Client: This site on a bacterial polyketide cyclase is mostly exposed strands, with lysines and glutamates scattered among hydrophobic side chains. How does a nanobody grip such a mixed surface?

Consultant: It has to cover the hydrophobic parts while leaving the charges with partners or access to water. The structures and outcomes here are all computed, with no laboratory measurement behind them.

Client: The target sequence is: MIFQKGYNHLYKYITTEKLVWKKQVTIKTKATPEQVWKLWSDVDNWNSWDTQTEYSSLNGDFEVGTELIIKPAGGPKSKCKLIEVSPKKSFTVLGSLPLTKMYFIHELEKKGSETSITHSVEMKGPLTFMFSRIIGKNMEEELKEAMDNLSKMAENS

The starting nanobody is: QVQLAESGGGLVQPGGSLRLSCSASGGSGEIQWMGWYRQAPGKQRELVASIITTGSGKTNYADSVKGRFTISRDNVEKRVYLEMNNLKPEDTAVYYCNAWDQSGDYWGQGTQVTVSS

The predicted pose of the binder on its target:
């Protein structure tokens, strides 16, 4: 029983550690891609739906190359960069840790009358294993909570 | 602390080609993003092409240059290139190398590209 749970947990993380550490959460929403995009592109107000963000700001337009600042709750302020922007479809933010890069990937897919929202976090680099132990423990639960708030807010906008 | 040097600009006829080079020196060596921006007279500076300089080397291009321009890197020498093919008069601009790390953006002095018959 205990070894079976430990084995399944280890197997999941072994697969991630062979290439990159990755966690992702997908939810469905009744909001349109346009409604979700409006909230995603409004970087300065991310803390209105993501309680794990103390504040964030965008230094320019929401486009590839623009720098942003993210201050997570309980962590240090970090400079990040928009490295991929496909309006109403996806965007990716590049962050940095010592010898480790973090990718925050956001995707939308229209599926009939609903929209799928996927948030992914990837870490790559020599110290990925170490940082995944420190900041990755509650990542899935924190992503789910933020995404549920985002969905509710988008549906009511 | 990071110093950027561009080269390879010049005058070329429409349909011609140029190769821009940007070298990065100094700093801690943690540059994670490099790109080429351009600014034509009377216009705002715009991103032309970018590359993640570690890991995958993922690239991005402005729609106006897709299929004509190619960005590439040499991480050993901390250098990026912009191959510009099938050049058009509207590509005329000062081209700037940009590098980014946790300290922010660094900019080169720019190199002029002029496409004229």
């Amino acid at each position: 029983m205990i070894f079976q749970k430990g084995y399944n947990h280890l197997y999941k993380y072994i697969t991630t550690e062979k290439l990159v550490w990755k966690k992702q959460v997908t939810i469905k929403t009744k909001a349109t891609p346009e409604q979700v995009w409006k909230l995603w592109s409004d970087v300065d107000n991310w803390n209105s739906w993501d309680t794990q963000t103390e504040y964030s700001s965008l230094n320019g337009d929401f486009e590839v190359g623009t720098e942003l600042i993210i201050k997570p709750a309980g962590g240090p302020k970090s400079k990040c960069k928009l490295i991929e922007v496909s309006p109403k479809k996806s965007f990716t933010v590049l962050g940095s840790l010592p010898l480790t890069k973090m990718y925050f990937i956001h995707e939308l897919e229209k599926k009939g009358s609903e929209t799928s929202i996927t948030h992914s976090v990837e870490m790559k680099g020599p110290l990925t294993f170490m940082f995944s132990r420190i900041i990755g423990k509650n990542m899935e639960e924190e992503l789910k909570e933020a995404m549920d708030n985002l969905s509710k807010m988008a549906e009511n906008s | 602390q990071v110093q950027l040097a561009e080269s390879g600009g010049g005058l070329v006829q429409p349909g011609g080609s140029l190769r821009l080079s940007c070298s990065a020196s100094g700093g801690s060596g943690e540059i994670q993003w490099m790109g080429w921006y351009r600014q034509a007279p009377g216009k705002q500076r715009e991103l032309v092409a970018s590359i993640i300089t570690t890991g995958s080397g993922k690239t991005n291009y402005a729609d106006s240059v897709k299929g004509r321009f190619t960005i590439s890197r040499d991480n050993v020498e901390k250098r990026v290139y912009l191959e510009m093919n099938n050049l058009k008069p509207e590509d005329t601009a000062v081209y700037y190398c940009n590098a980014w790390d946790q300290s922010g953006d660094y900019w080169g002095q720019g190199t002029q590209v002029t496409v004229s018959s």

Consultant: Numbering is sequential along each chain, with no antibody scheme. The binder's CDR3 lies against target residues Lys79 to Lys81, CDR1 reaches Ile83 and Ser96, and CDR2 meets Lys101 and Tyr103. Each variant is compared with the reference, the best design so far.

Client: Suppose we change the binder's glycine 104 to glutamate. What happens to binding?

Consultant: It would likely weaken greatly. Gly104, in CDR3, only grazes the target's Glu67 and Lys79, and the variant has no reliable pose. The loop may need glycine's flexibility, or the new acid may repel Glu67.

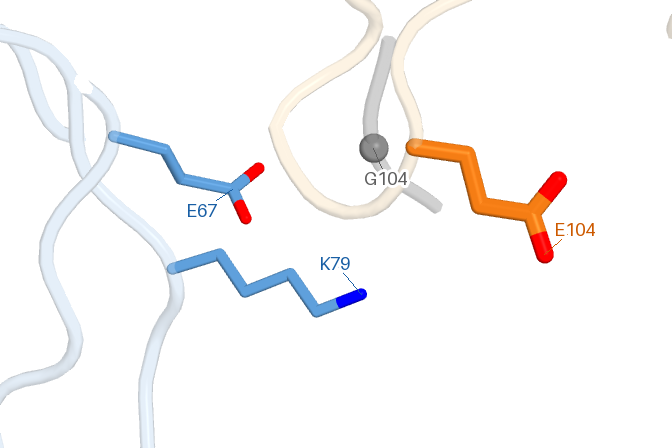
Glycine 104 to glutamate, laid onto the earlier pose near Glu67 and Lys79, with the old side chain gray, the new one orange and target residues blue. Each close-up shows one of several predicted models, with close polar atoms joined by dashes; a bond that most other predictions lack is treated as absent in the text.

Client: Is isoleucine 52 to valine, in CDR2, an upgrade or a downgrade?

Consultant: A predicted upgrade, and it becomes the reference. Ile52 rests on the target's Tyr103, whereas Val52 settles against Ile83 and Leu94. The smaller branched side chain seems to fit that hydrophobic patch, even though the binder's Trp100 loses contact with Leu94 and its Gln102 with Ser96.

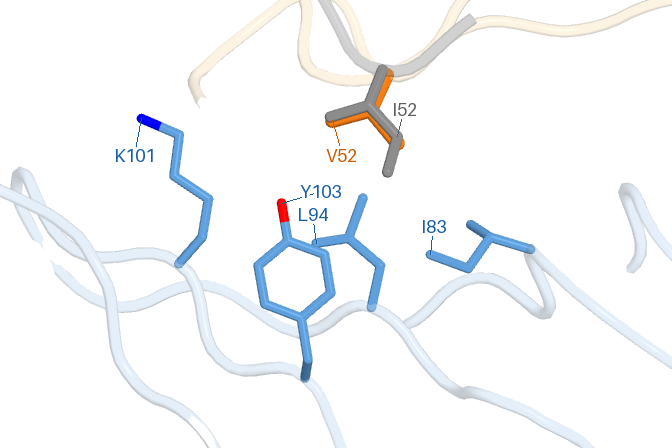
Isoleucine 52 to valine, with target residues Ile83, Leu94 and Tyr103.

Client: Is binding better after tryptophan 33 to tyrosine?

Consultant: No, it is predicted to be worse. In CDR1, Trp33 covers the target's Gly65, Lys81 and Ile83. Tyrosine keeps the latter two but misses Gly65, suggesting that the broader double ring is needed to span this surface.

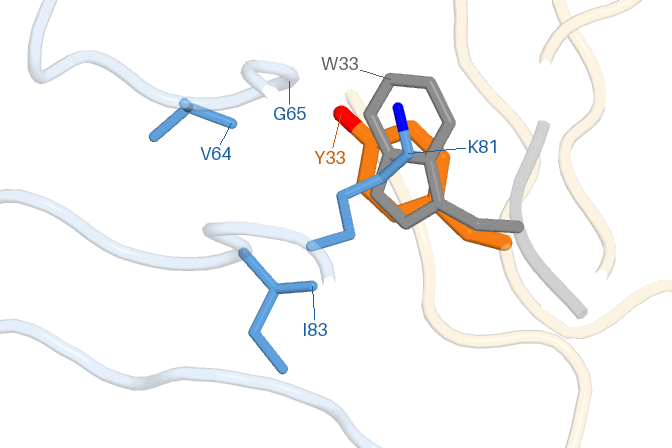
Tryptophan 33 to tyrosine, with target residues Gly65, Lys81 and Ile83.

Client: Should tryptophan 100 to tyrosine count as a gain of binding?

Consultant: No, it is a large predicted loss. Trp100, in CDR3, lies along the target's Lys79, Cys80 and Lys81 and hydrogen-bonds to Glu67. Tyrosine gives no dependable pose. Its ring is smaller and its donor sits elsewhere, so it may be unable to do both jobs.

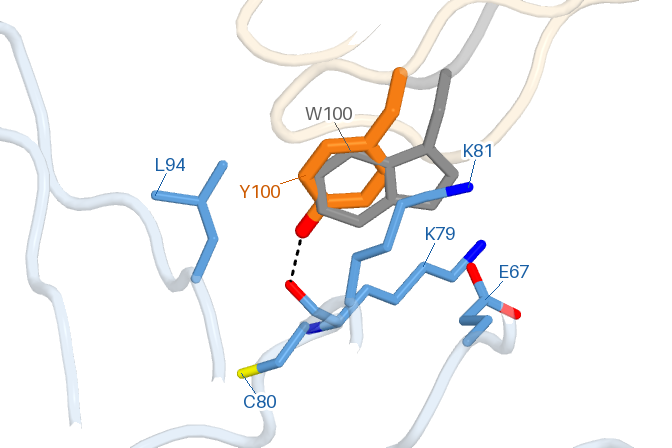
Tryptophan 100 to tyrosine, with target residues Glu67, Lys79, Cys80 and Lys81.

Client: What would happen with tryptophan 100 to glutamate?

Consultant: Binding would probably fall sharply, and again the placement is uncertain. The target's nearby lysines might seem to invite an acid, but glutamate gives up the ring and replaces the donor to Glu67 with a like charge.

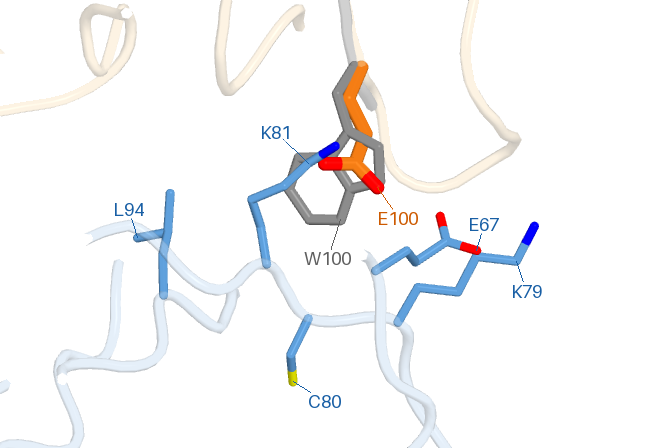
Tryptophan 100 to glutamate, laid onto the earlier pose by target residues Glu67, Lys79 and Lys81.

Client: Is threonine 54 to proline, in CDR2, a step up or down?

Consultant: A step up in the predictions, so the reference now carries Val52 and Pro54. Thr54 leans on the target's Lys101. With proline, the binder's backbone hydrogen-bonds to that lysine at both 53 and 54, and Val52 touches it too. Proline restricts the backbone, which may hold the loop in a suitable shape.

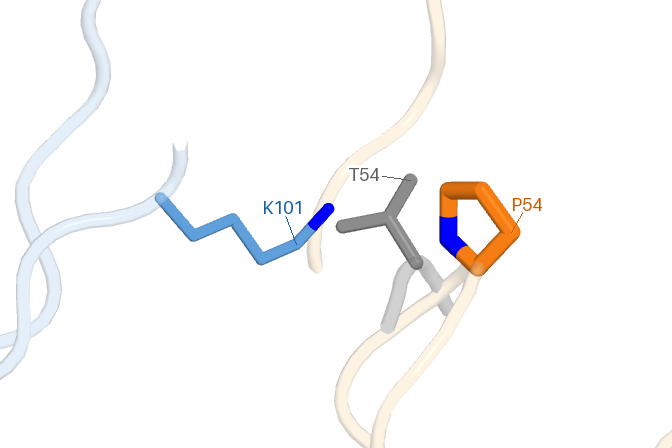
Threonine 54 to proline, with the target's Lys101.

Client: Does lysine 58 to tyrosine improve binding?

Consultant: No, predicted binding is about unchanged. This CDR2 position trades contact with the target's Tyr103 for contact with Ile83 and Glu84. The exchange appears even, and the reference keeps lysine.

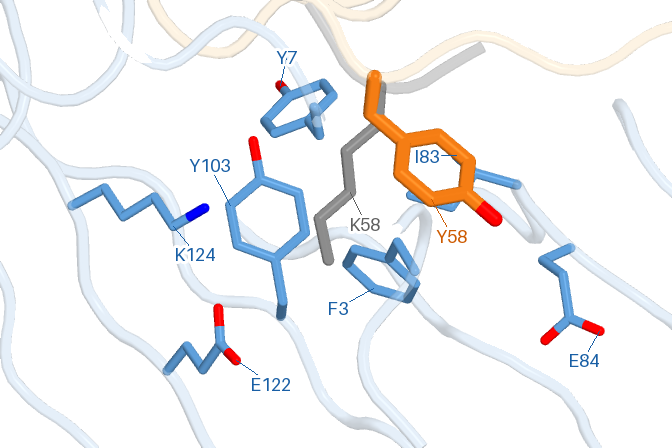
Lysine 58 to tyrosine, with target residues Ile83, Glu84 and Tyr103.

Client: On the reference with Pro54, does tryptophan 100 to tyrosine gain binding?

Consultant: No, it again loses heavily in the predictions. This time there is a pose: Tyr100 lies against the target's Lys79, Cys80, Lys81 and Leu94, and hydrogen-bonds to the backbone of Lys79 and Leu94. But the Glu67 bond is gone, as are the binder's Gln102 bond to the Lys79 backbone and Val52's contact with Lys101. New contacts apparently cannot make up for those displaced.

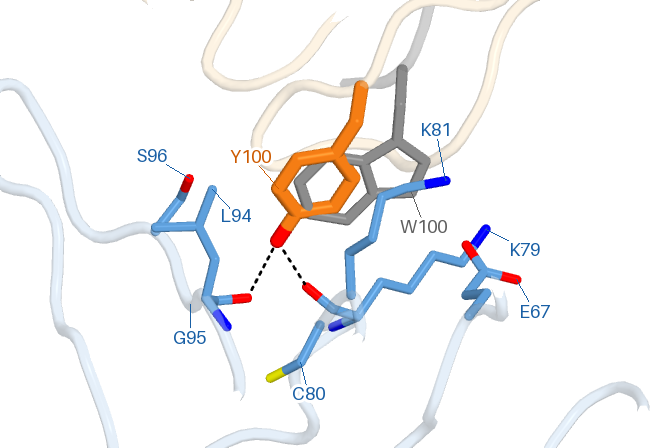
Tryptophan 100 to tyrosine, with target residues Glu67, Lys79, Lys81 and Leu94.

Client: Suppose we change glutamine 102 to glutamate, in CDR3. What follows?

Consultant: Binding would probably weaken. Gln102 hydrogen-bonds to the backbone of the target's Lys79, while glutamate merely brushes Lys79 and Ser96. Glutamine's amide can donate to a backbone carbonyl and a carboxylate cannot, which may explain the loss.

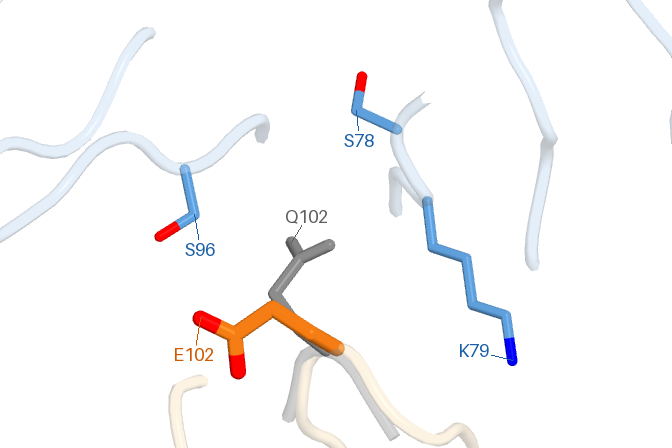
Glutamine 102 to glutamate, with target residues Lys79 and Ser96.

Client: Is serine 56 to tyrosine an upgrade or a downgrade?

Consultant: Neither; it is a sideways move in the predictions. Ser56, in CDR2, hydrogen-bonds to the target's Tyr103, and tyrosine swaps that for packing against Lys124. There seems to be room for a ring but no net benefit, so serine stays.

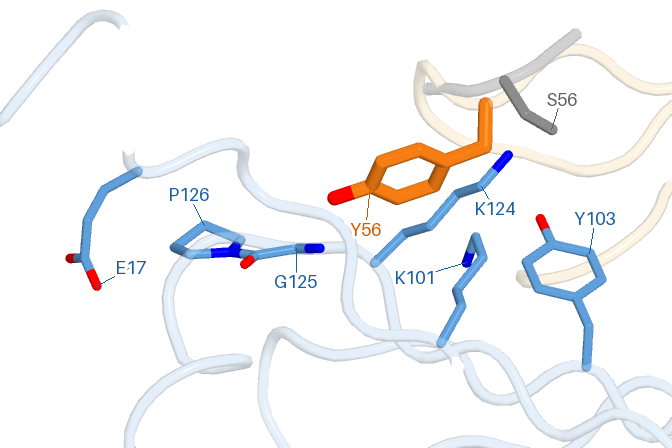
Serine 56 to tyrosine, with target residues Tyr103 and Lys124.

Client: Is binding better after valine 52 to phenylalanine?

Consultant: No, it is predicted to be far worse. Val52 nestles against the target's Leu94 and Lys101, and phenylalanine leaves no trustworthy pose. Since valine also beats isoleucine, I infer that space here is tight.

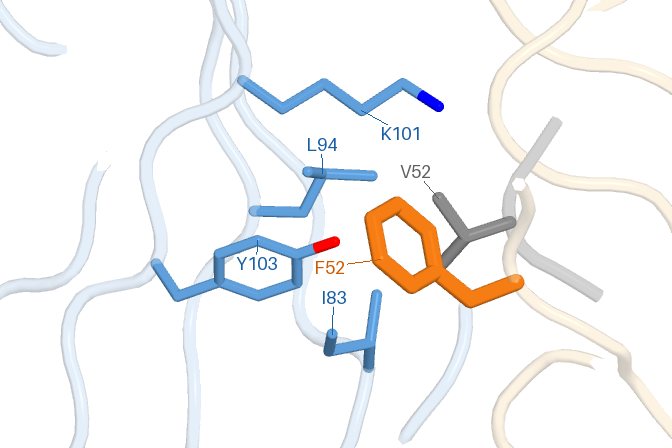
Valine 52 to phenylalanine, with target residues Ile83, Leu94 and Lys101.

Client: Is glutamine 102 to aspartate a gain-of-binding variant?

Consultant: No, it is expected to lose binding. Asp102 finds a hydrogen bond to the target's Ser96 but gives up the one to the Lys79 backbone. Both acids lose that bond and both fare worse, which supports keeping a donor here.

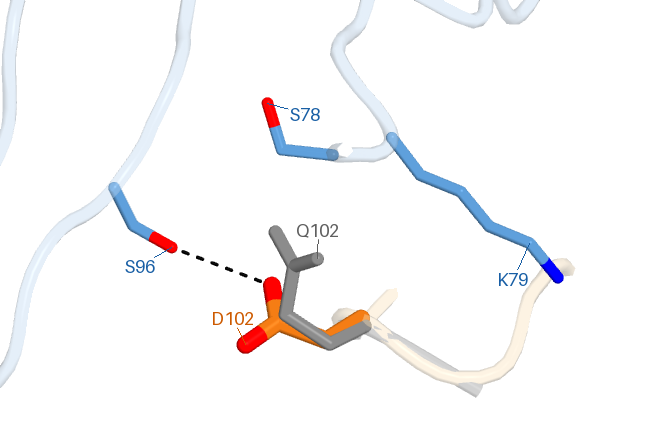
Glutamine 102 to aspartate, with target residues Lys79 and Ser96.

Client: What would serine 56 to aspartate do?

Consultant: It would likely improve binding, and it joins Val52 and Pro54 in the reference. Asp56 keeps serine's hydrogen bond to the target's Tyr103, packs against that residue and adds a salt bridge to Lys124. A short acid seems able to serve both partners at once.

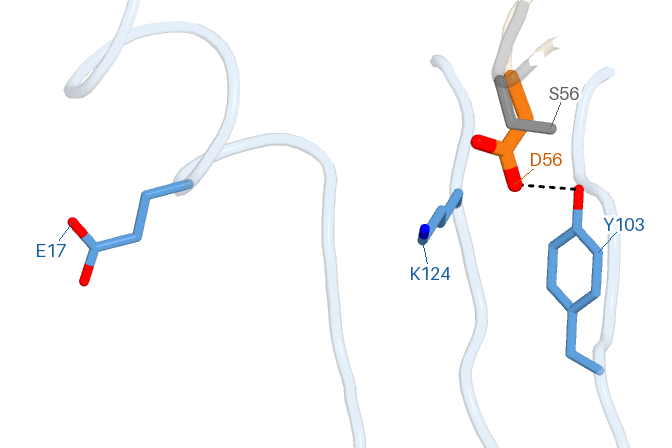
Serine 56 to aspartate, with target residues Tyr103 and Lys124.

Client: From there, is aspartate 56 to asparagine an upgrade or a downgrade?

Consultant: A predicted downgrade. Asparagine loses the contacts with the target's Tyr103 and Lys124 and only skims Glu17. The two side chains are nearly the same size, so aspartate's charge probably matters.

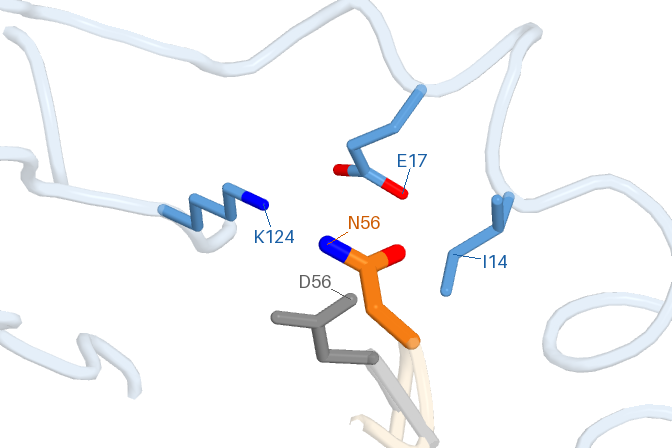
Aspartate 56 to asparagine, with the old binder laid onto the new pose near target residues Glu17 and Lys124.

Client: Does tryptophan 100 to methionine make binding better?

Consultant: No, much worse by prediction. Met100 touches only the target's Lys81, abandoning Glu67, Lys79 and Cys80. A flexible hydrophobic chain seems a poor substitute for a broad, flat ring. The binder's Lys58 also moves away from the like-charged Lys124, but any relief is evidently insufficient.

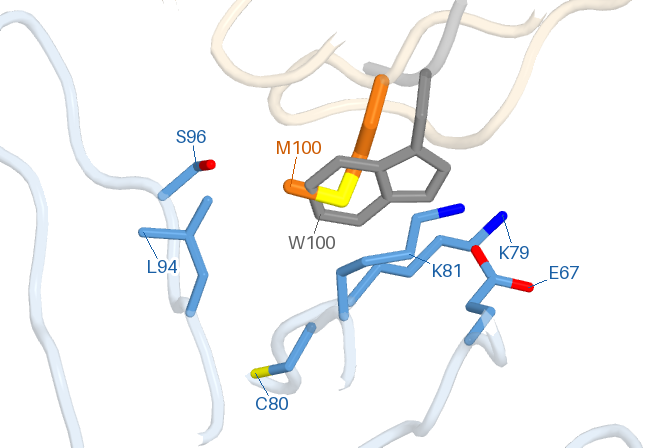
Tryptophan 100 to methionine, with target residues Glu67, Lys79, Cys80 and Lys81.

Client: Should proline 54 to tyrosine be considered a gain?

Consultant: No, it is a predicted loss. In the present reference, Pro54 hardly touches the target's Lys101. Tyrosine does press against it, and the binder's Glu30 and Gln32 gain contacts there too. Yet Val52's contact and Thr53's backbone bond with Lys101 disappear, along with Asp56's packing on Tyr103. This suggests that proline helps by positioning its neighbors.

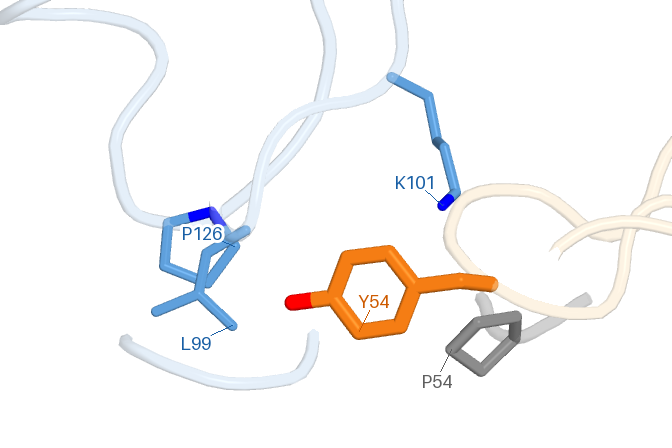
Proline 54 to tyrosine, with target residues Leu99, Lys101 and Pro126.

Client: Suppose we change tryptophan 100 to serine. What happens?

Consultant: Binding would probably drop steeply, and no credible pose emerges. Serine can donate a hydrogen bond, but it is presumably too short to reach the target's Glu67 or cover Lys79 to Lys81.

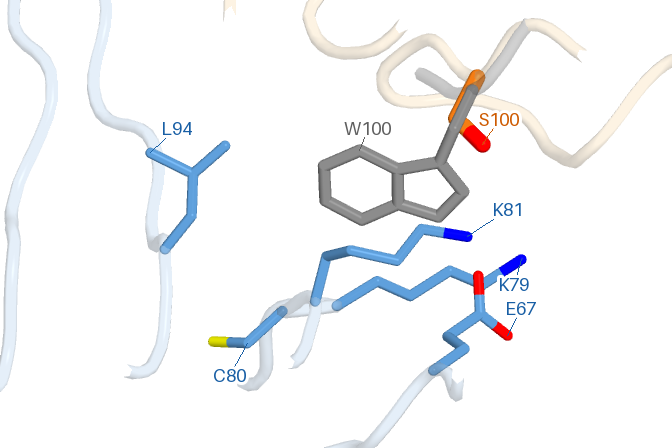
Tryptophan 100 to serine, laid onto the earlier pose by target residues Glu67, Lys79 and Lys81.

Client: Is tryptophan 100 to phenylalanine a step up or down?

Consultant: A predicted step down, though less severe than the other replacements here. Phe100 retains the packing against the target's Lys79, Cys80 and Lys81 but cannot bond to Glu67, and the binder's Val52 loses Leu94. Both ring and donor appear to count. A ring alone is no guarantee: tyrosine fares far worse, perhaps because its hydroxyl draws it toward other partners.

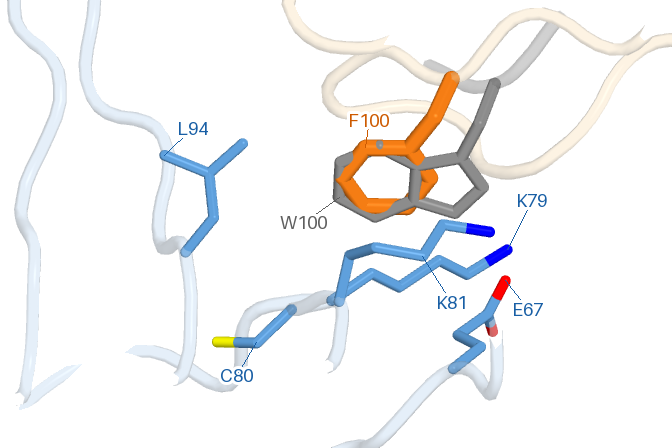
Tryptophan 100 to phenylalanine, with target residues Glu67, Lys79, Cys80 and Lys81.

Client: Which design comes out best overall?

Consultant: The one with three CDR2 edits: isoleucine 52 to valine, threonine 54 to proline and serine 56 to aspartate. It is predicted to bind far better than the start, with a confidently modelled interface.

Its sequence is: QVQLAESGGGLVQPGGSLRLSCSASGGSGEIQWMGWYRQAPGKQRELVASIVTPGDGKTNYADSVKGRFTISRDNVEKRVYLEMNNLKPEDTAVYYCNAWDQSGDYWGQGTQVTVSS

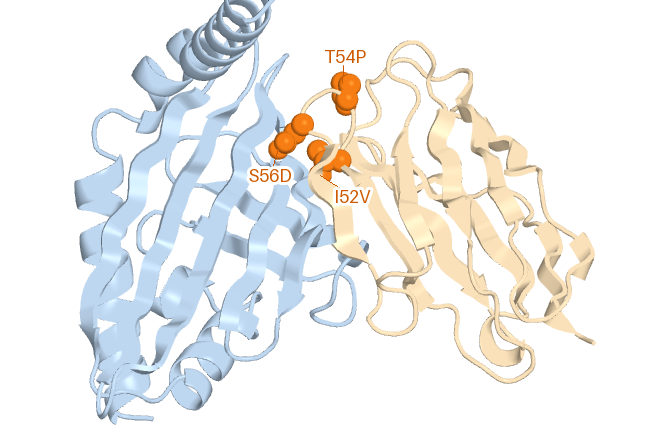
The final complex, with the target pale blue, the binder pale orange and the side chains that differ from the start as orange spheres.

Client: So what does this target want from a binder?

Consultant: The predictions favor tryptophan at binder position 100, covering the target's Lys79 to Lys81 and bonding to Glu67, and another at 33, spanning Gly65, Lys81 and Ile83. In CDR3 they also favor glycine at 104 and glutamine at 102, bonded to the Lys79 backbone. In CDR2 they favor a small hydrophobic side chain at 52 against Ile83 and Leu94, proline at 54 to help present the loop's backbone to Lys101, and a short acid at 56 for Tyr103 and Lys124. Position 58 accepts lysine or tyrosine.

They disfavor replacing either tryptophan, putting bulky rings at 52 or 54, and removing the charge from Asp56. They also disfavor acids at 100, 102 and 104, despite the target's many lysines. An added negative charge looks useful where it reaches a lysine while preserving the hydrogen bond already there.